The target was a bacterial cytidyltransferase-like domain-containing protein with the sequence: MANVGVIAGNFDVIHPGYIFMFNECKKHCDTLLLLLHDDPSIERPDKIKPILSLEERIMVLSSLKQIDQIITYQTESDLYKILKETKIQIRFLGDDYKGKSFTGDDLDLPIHYLDRSHGWSTTKFKKLISDTV

The starting design was a 70-residue minibinder: QPPTLAELYAAALSDDEDDFFAARRRARRASDDDDDDFARYRDAFEQLRDALSPEGRRLQLELFRRRILQ

Here is the predicted structure of the unmutated complex.
């Protein structure tokens, strides 16, 4: 029986931090489902619209050996439904979510908090690259 | 002389493995003191390259040049 893990997010511009996260996920599951948020800014105007289109992100993320399946979603309600209706053994969240509320926190899913101390982020990565051009 | 982060990222996504190998060696030589950052950059970009397919690398490089470096 496959041990199914899920991770949700925008996954806008791939960088090594994502690879570190996905590799960490794969230590705890056999099948990694990526729940890809199309555009968080539609429901939450303070969120930044992704740089890459949904299709562009799917194409790049589909090339990763760590990701077994991509499921897209539009709203937090869609995310909740997926989390509730999928047989999930473990859910992955960034460790910045410790002590905070989040979609599906009432579902009692086992959670592994991913180590984000490596310091990679899309914003930091873009800034570092721009500063060295 | 060490490569920039942009050069290392682009080299990691390049079809030409010699470009990445050369950039990786330059990064290693530049990090000959106690600065761990170049070792982390070198290994991090190697992992990124290995995780992506050739087609994924080509696409991401195109998107990087068009959307990020402009």
């Amino acid at each position: 029986m496959a041990n199914v893990g899920v991770i949700a997010g925008n996954f806008d511009v791939i960088h090594p931090g994502y690879i570190f996260m996905f590799n960490e996920c794969k230590k705890h599951c056999d099948t990694l489902l990526l729940l890809l948020h199309d555009d968080p800014s539609i429901e939450r105007p303070d969120k930044i619209k992704p740089i890459l289109s949904l299709e562009e992100r799917i194409m790049v993320l589909s090339s990763l050996k760590q990701i077994d399946q991509i499921i897209t979603y539009q709203t937090e309600s869609d995310l909740y439904k997926i989390l509730k209706e999928t047989k999930i053994q473990i859910r992955f969240l960034g460790d910045d979510y410790k002590g905070k509320s989040f979609t599906g926190d009432d579902l009692d899913l086992p959670i592994h908090y991913l180590d984000r101390s490596h310091g990679w982020s899309t914003t930091k990565f873009k800034k570092l690259i721009s500063d060295t051009v | 002389q060490p490569p920039t982060l942009a050069e290392l990222y682009a080299a990691a996504l390049s079809d030409d493995e010699d470009d990445f190998f050369a950039a990786r060696r330059r990064a290693r030589r530049a990090s000959d003191d106690d600065d761990d950052d170049f070792a982390r950059y070198r290994d991090a970009f190697e992992q990124l390259r290995d995780a992506l397919s050739p087609e994924g690398r080509r696409l991401q490089l195109e998107l990087f040049r068009r959307r990020i470096l402009q």

All binding outcomes below were judged from predicted structures, and neither was measured. The site was largely hydrophobic. Binder helix 1 lay against target residues Phe125 to Thr132, helix 3 covered target Pro16, Ile19, Phe20 and Trp120, and helix 4 crossed target Ile14, Leu52, Glu56 and Val60. Each variant was made from the best binder so far, the incumbent, and compared with it.

The first variant combined Ala6Thr, Gln47Glu and Gln60Leu. Ala6 had touched target Ile129, Gln47 target Phe20, and Gln60 target Ile14 and Val60. The predicted interface was about as good as the incumbent's, and the starting design was retained. Thr6 shifted to target Thr132, Glu47 only grazed the surface, and Leu60 kept both of the glutamine's partners, suggesting that position 60 did not need an amide.

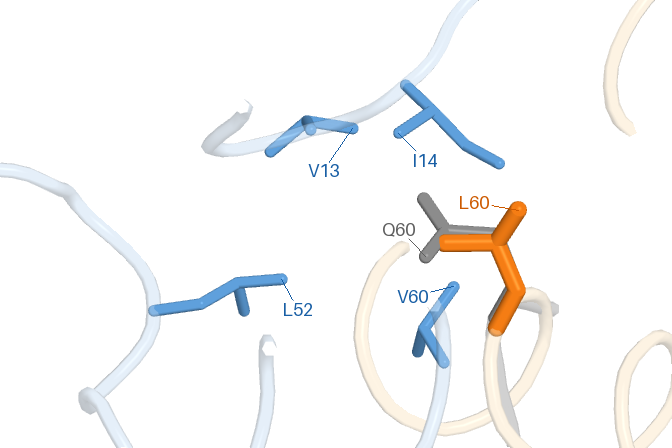
Gln60Leu is shown with target Val13, Ile14, Leu52 and Val60, the old side chain in gray, the new in orange and target residues in blue. Dashes in these pictures mark polar contacts in a single prediction; the text counts only contacts that most of the models share.

Arg40Tyr, Ala44Leu, Phe45Tyr and Gln60Glu came next. Arg40 had skimmed target His118, Ala44 and Phe45 had shared target Pro16 and Trp120, and Gln60 had met target Ile14 and Val60. The computed verdict was a severely impaired binder. No reliable complex emerged, but leucine may have crowded the alanine's space, and glutamate would have put charge against nonpolar side chains.

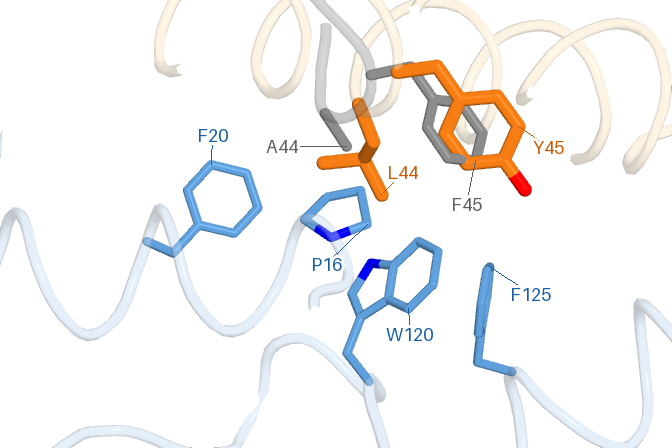
Phe45Tyr and Ala44Leu are shown with target Pro16, Phe20, Trp120 and Phe125.

Another variant carried Phe45Trp, Ser53Thr, Leu59His and Phe64Leu. Phe45 had rested on target Pro16, Trp120 and Phe125, Leu59 on target Met59 and Val60, and Phe64 on target Ile129, while Ser53 shared a backbone hydrogen bond with target Ser63. Predicted binding fell sharply, and the binder could not be placed with confidence. A bulky indole or a polar histidine may have fitted these hydrophobic patches poorly.

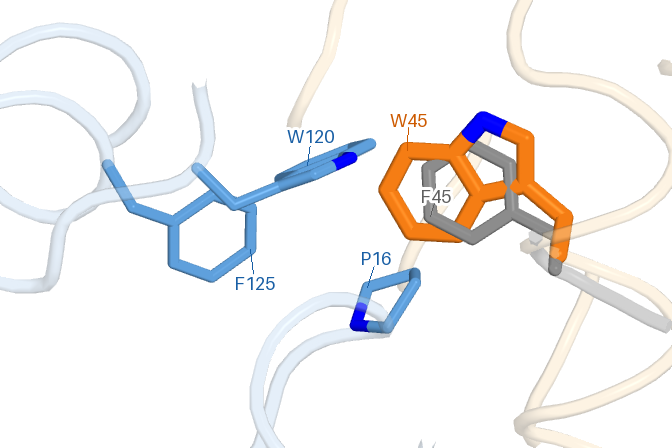
Phe45Trp is shown with target Pro16, Trp120 and Phe125.

Tyr9Trp, Phe45Ala, Gln60Trp and Ile68Asp spanned three helices. Tyr9 had hydrogen-bonded to the backbone of target Ile14 and, like Phe45, touched target Phe125; Gln60 had met target Ile14 and Val60, and Ile68 target Val13. The prediction was a much worse binder, with no dependable pose. Losing the tyrosine hydroxyl and two hydrophobic side chains could each have contributed.

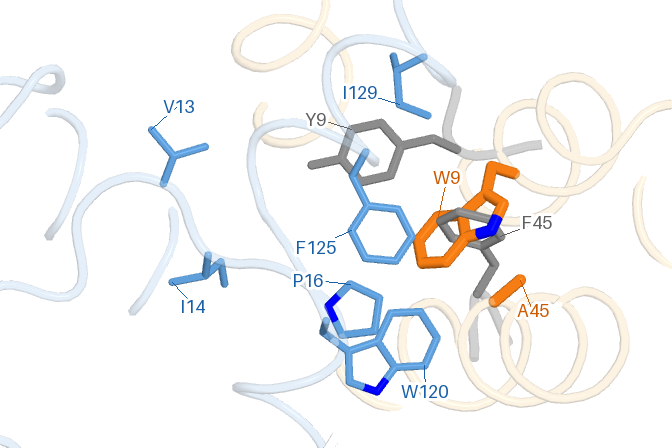
Tyr9Trp and Phe45Ala are shown with target Val13, Ile14, Pro16, Trp120, Phe125 and Ile129.

Ala6Thr and Gln60Leu were then paired, the alanine having touched target Ile129 and the glutamine target Ile14 and Val60. In short, binding was predicted to be about unchanged, and neither was retained. Thr6 again met target Thr132, while Leu60 touched only target Val60. Comparison with the first variant implied that Gln47Glu had mattered little there.

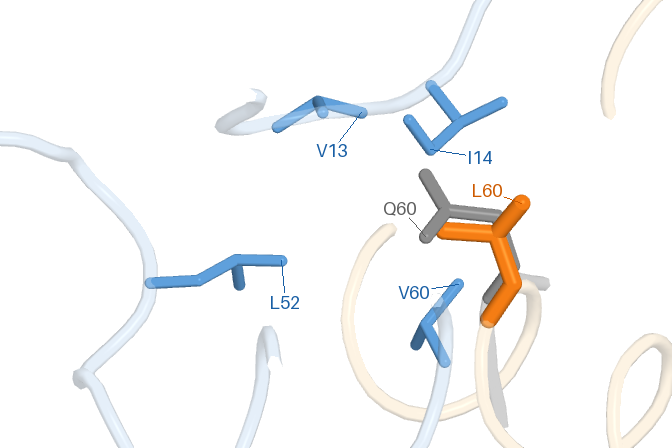
Gln60Leu is shown with target Val13, Ile14, Leu52 and Val60.

Ala44Pro, Ala51Asp and Leu63Val followed. Ala44 had sat against target Pro16, Phe20 and Trp120, Ala51 against target Ile19 and the Lys65 backbone, and Leu63 against target Leu52 and Glu56. The modelled interface was far poorer than the incumbent's and its geometry uncertain. Proline probably disturbed helix 3, although a carboxylate beside target Ile19 may also have been costly.

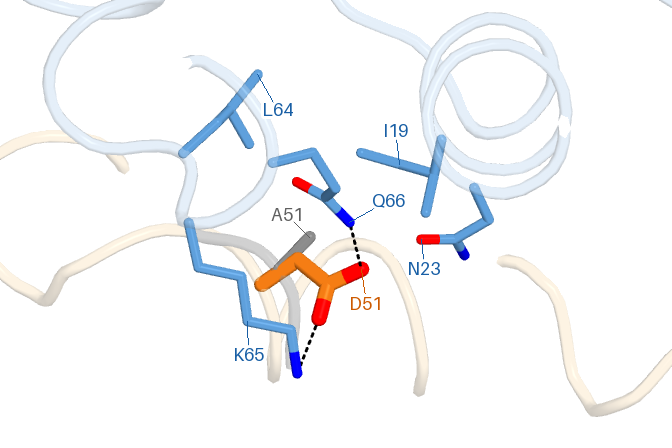
Ala51Asp is shown with target Ile19, Asn23, Leu64, Lys65 and Gln66.

The next variant joined Leu5Val, Phe45Met and Ala51Ser. Leu5 had touched target Leu128, Phe45 target Pro16, Trp120 and Phe125, and Ala51 target Ile19 and Lys65. The computed verdict was an improved binder, which became the incumbent. Ser51 kept the alanine's contacts and added a hydrogen bond to target Gln66. Val5 reached target Leu128 and Ile129, Met45 retained only target Pro16, and binder Tyr41 gained target Leu128. The added hydrogen bond was a plausible cause, though no mutation was isolated.

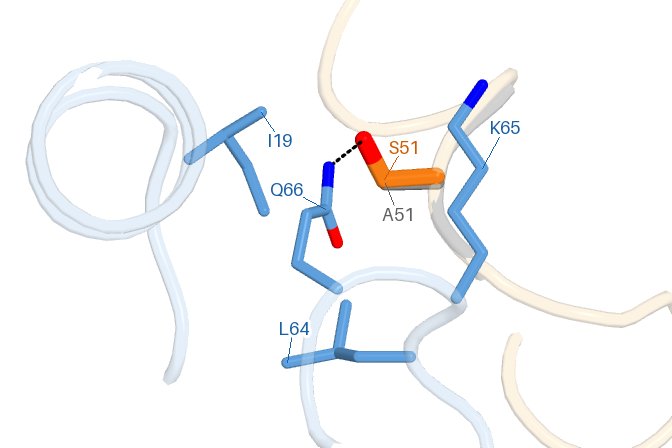
Ala51Ser is shown with target Ile19, Leu64, Lys65 and Gln66.

Tyr41Phe, Gln47Arg, Leu63Ile and Arg66Leu were made on this background. Tyr41 had contacted target Trp120 and Leu128, Gln47 target Phe20, and Leu63 target Leu52 and Glu56; Arg66 had no consistent partner. Predicted binding dropped steeply, leaving no trustworthy complex to inspect. One possibility was that β-branched isoleucine could not reproduce the leucine's packing.

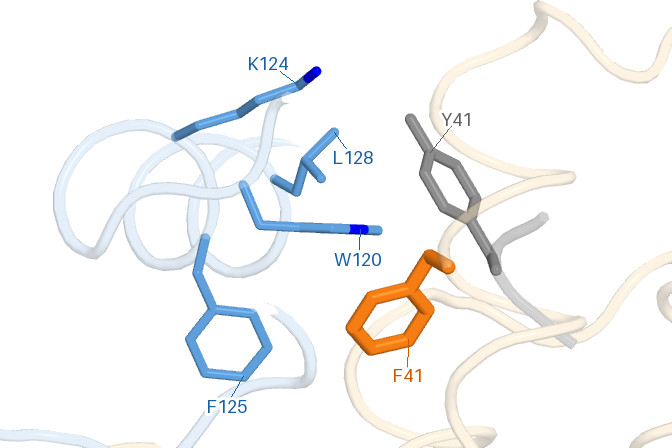
Tyr41Phe is shown with target Trp120, Lys124, Phe125 and Leu128.

Tyr9His, Gln47Arg, Leu63Val and Arg66Glu altered three of the same positions, along with the tyrosine that met target Ile14 and Phe125. This was predicted to be a far worse binder, without a settled pose. Histidine may have been too short to reach the target backbone, but Gln47Arg and Leu63Val had each appeared in an earlier large loss and were also suspect.

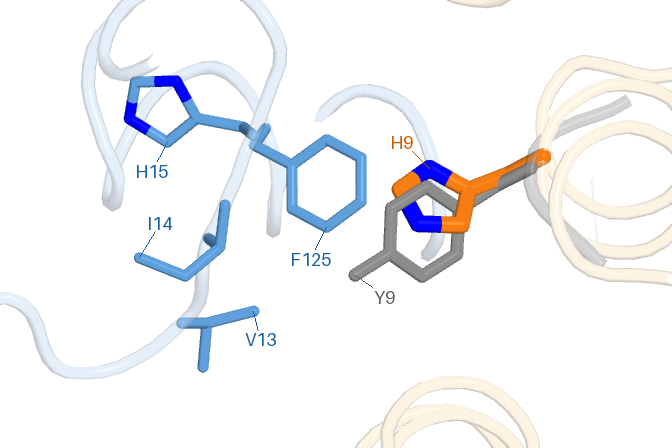
Tyr9His is shown with target Val13, Ile14, His15 and Phe125.

Ala10Gln was then combined with Gln60Leu. Ala10 had made no regular contact, whereas Gln60 lay on target Ile14 and Val60. In brief, better binding was predicted, and both mutations were carried forward. Gln10 found no lasting partner and Leu60 touched target Val60; binder Phe64 gained target Phe125, while binder Leu48 lost target Ile14. Leucine suited this nonpolar patch chemically, but it had twice appeared in neutral variants, so the contacts did not clearly explain the gain.

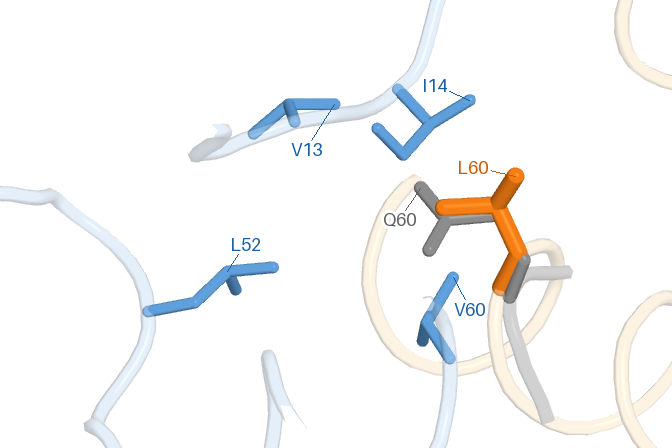
Gln60Leu is shown with target Val13, Ile14, Leu52 and Val60.

Tyr41Phe and Leu52Asn changed the tyrosine lying on target Trp120 and Leu128 and the binder loop leucine lying on target Leu64. The predicted interface was much weaker than the incumbent's, and the binder's placement was unreliable. A polar asparagine may have removed a hydrophobic anchor from the loop, although Tyr41Phe could not be excluded.

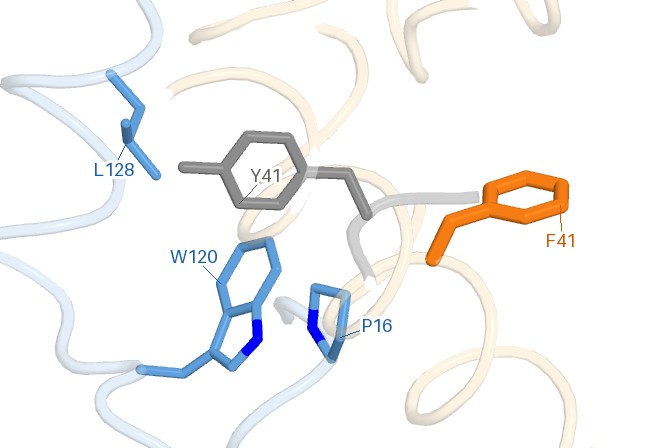
Tyr41Phe, overlaid on the earlier design's pose, is shown with target Pro16, Trp120 and Leu128.

Ala6Thr returned with Phe21Ala, Asp33Glu and Asp34Gly. Ala6 had touched target Ile129, while the others, in and just after helix 2, had no stable target contact. The computed verdict was an improvement, and all four entered the incumbent. Thr6 now hydrogen-bonded to target Thr132, where in the neutral variants it had merely packed. That bond may have helped, as may indirect effects of the other mutations, which remained off the interface.

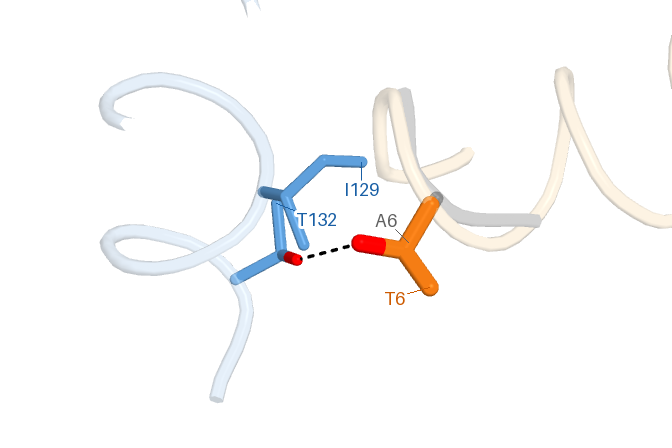
Ala6Thr is shown with target Ile129 and Thr132.

Arg28Tyr, Ser31Ala, Tyr41Asp and Ile68Phe were tested together. The first two positions lacked regular partners; Tyr41 now touched target Trp120, and Ile68 target Val13 and Ile51. Predicted binding went down. Asp41 scarcely reached target Trp120, Phe68 kept the isoleucine's partners, and positions 28 and 31 stayed uninvolved. The larger ring may have fitted less well, but the contacts left the cause open.

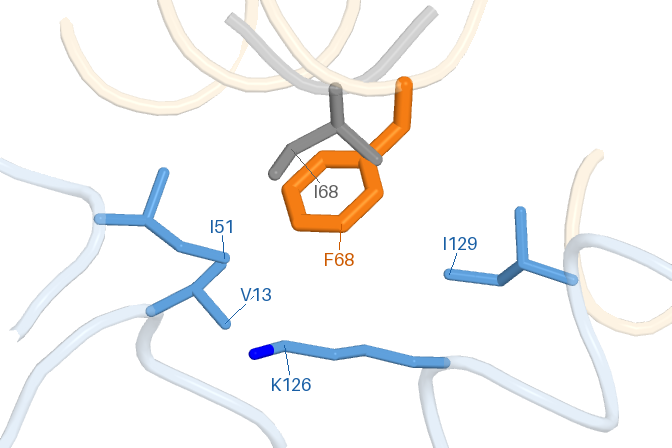
Ile68Phe is shown with target Val13, Ile51, Lys126 and Ile129.

Gly56Pro, Leu60Pro, Arg67Glu and Leu69Phe all lay in helix 4. Gly56 and Leu69 had brushed target Ser63 and Ile129 respectively, Leu60 had touched target Val60, and Arg67 had formed a salt bridge with target Glu56. The prediction was a much poorer binder with no credible pose. Two prolines probably damaged the helix, and the charge reversal would have set one carboxylate against another.

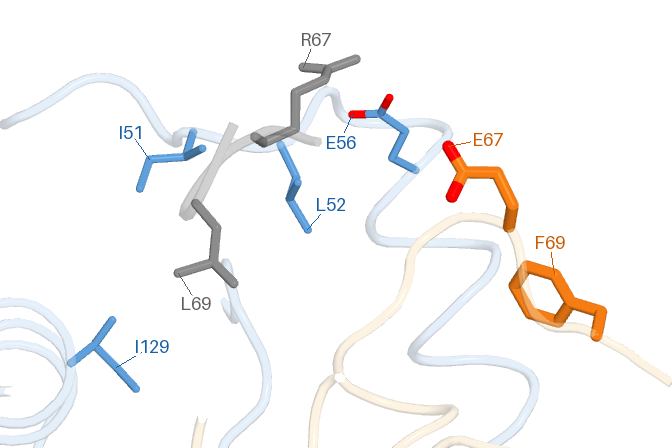
Arg67Glu and Leu69Phe, overlaid on the earlier design's pose, are shown with target Ile51, Leu52, Glu56 and Ile129.

Thr6Val, Leu48Val, Ser53Gln and Gly56Ser formed the next variant. Thr6 had bonded to target Thr132, Leu48 had covered target Pro16 and Ile19, and Ser53 had paired with the backbone of target Ser63, a residue Gly56 grazed. In short, far weaker binding was predicted. Val6 touched target Ile129 and Thr132 without a hydrogen bond, and Val48 lost target Ile19. Although Ser56 bonded to target Ser63, the backbone bonds from binder positions 51 and 53 both disappeared. One new bond apparently could not offset three lost ones and reduced packing.

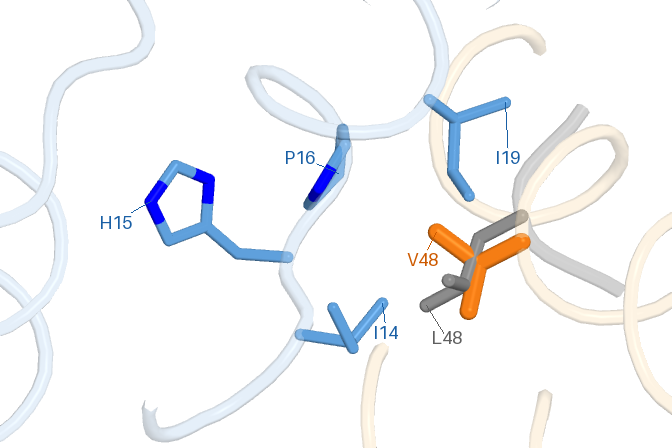
Leu48Val is shown with target Ile14, His15, Pro16 and Ile19.

Asp19Glu, Tyr41Asp, Gln47Glu and Ile68Val followed. Asp19 had no regular partner, Tyr41 had touched target Trp120, Gln47 target Phe20 and Asn23, and Ile68 target Val13 and Ile51. The predicted interface was better than that of the incumbent, which this variant replaced. Glu47 kept the contact with target Phe20 and the hydrogen bond to Asn23, and added target Ile19. Glu19 stayed uninvolved, Asp41 hardly met target Trp120, and Val68 kept only target Val13. The extra packing by Glu47 may have helped, though that mutation had earlier seemed neutral. Tyr41Asp, present in both a loss and a gain, was evidently tolerable here.

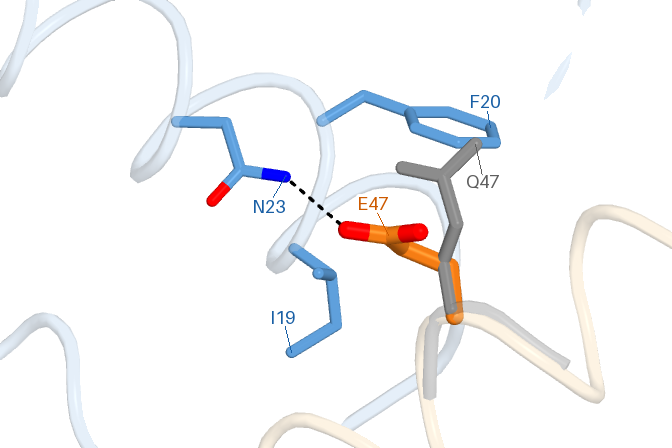
Gln47Glu is shown with target Ile19, Phe20 and Asn23.

Another variant combined Tyr9Leu, Ser51Leu, Leu60Phe and Arg67Asp. The side chains of Tyr9, Ser51 and Arg67 had made polar links to target Ile14, Gln66 and Glu56 respectively, and Leu60 had rested on target Ile14 and Val60. The computed verdict was a greatly impaired binder, whose position could not be established. None of the replacements could reproduce those polar links, which probably contributed.

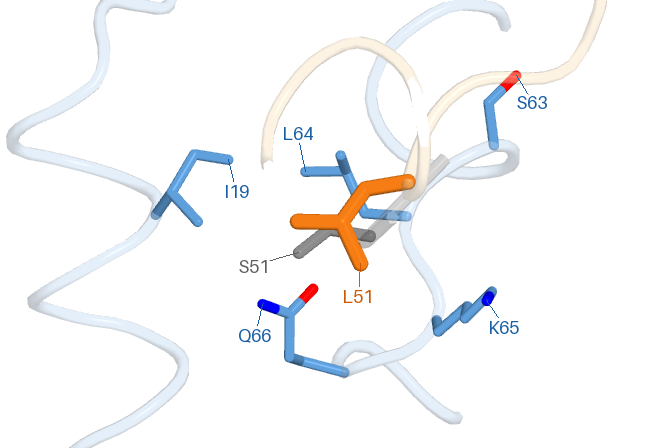
Ser51Leu is shown with target Ile19, Ser63, Leu64, Lys65 and Gln66.

Leu52Phe, Leu59Met, Leu60Glu and Leu63Ala replaced four binder leucines that together covered target Ile14, Leu52, Glu56, Met59, Val60 and Leu64. Predicted binding fell a long way, despite new contacts. Binder Phe52 added target Ile14 and Val60, binder Met59 added target Glu56, and Glu60 hydrogen-bonded to the backbone of target Ile14. However, Ala63 lost target Glu56, and binder Arg67 lost its bond to the backbone of target Ile51. Burying a charge at position 60 and shortening position 63 may have outweighed the additions.

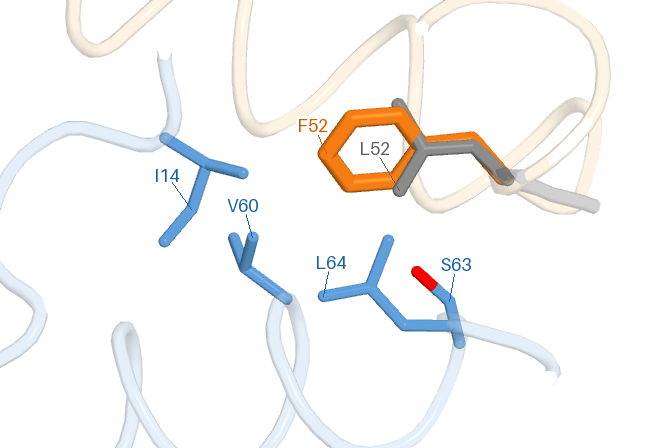
Leu52Phe is shown with target Ile14, Val60, Ser63 and Leu64.

The best design overall carried Leu5Val, Ala6Thr, Ala10Gln, Asp19Glu, Phe21Ala, Asp33Glu, Asp34Gly, Tyr41Asp, Phe45Met, Gln47Glu, Ala51Ser, Gln60Leu and Ile68Val. It had a confidently modelled interface and was predicted to bind far better than the starting design. Its sequence was: QPPTVTELYQAALSDDEDEFAAARRRARRASDEGDDDFARDRDAMEELRDSLSPEGRRLLLELFRRRVLQ

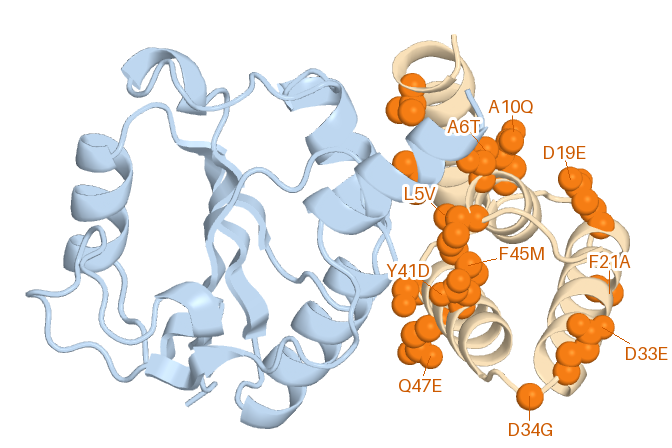
The final complex is shown with the target in pale blue, the binder in pale orange and side chains differing from the start as orange spheres.

Taken together, the predictions favored a hydrophobic binding face of moderately sized side chains, although mutations always came in groups and individual preferences remained inferences. On helix 3, this meant a small Ala44, with Met45 and Leu48, over target Pro16, Ile19, Phe20 and Trp120. Leucines at binder positions 52, 59, 60 and 63 covered the patch around target Val60, while Val5, Phe64 and an aliphatic residue at 68 extended the nonpolar surface. An aromatic ring at binder position 41 was dispensable.

The favored polar contacts ran from binder Tyr9 to the backbone of target Ile14, Thr6 to target Thr132, Glu47 to target Asn23, and Ser51 to target Gln66. Binder positions 51 and 53 paired with the target backbone at Lys65 and Ser63, and binder Arg66 and Arg67 formed salt bridges with target Glu56. The predictions argued against prolines in the binder's interface helices, acidic residues at 51, 60, 67 or 68, larger aromatics at 45, and shortening or replacing Tyr9 and the central leucines.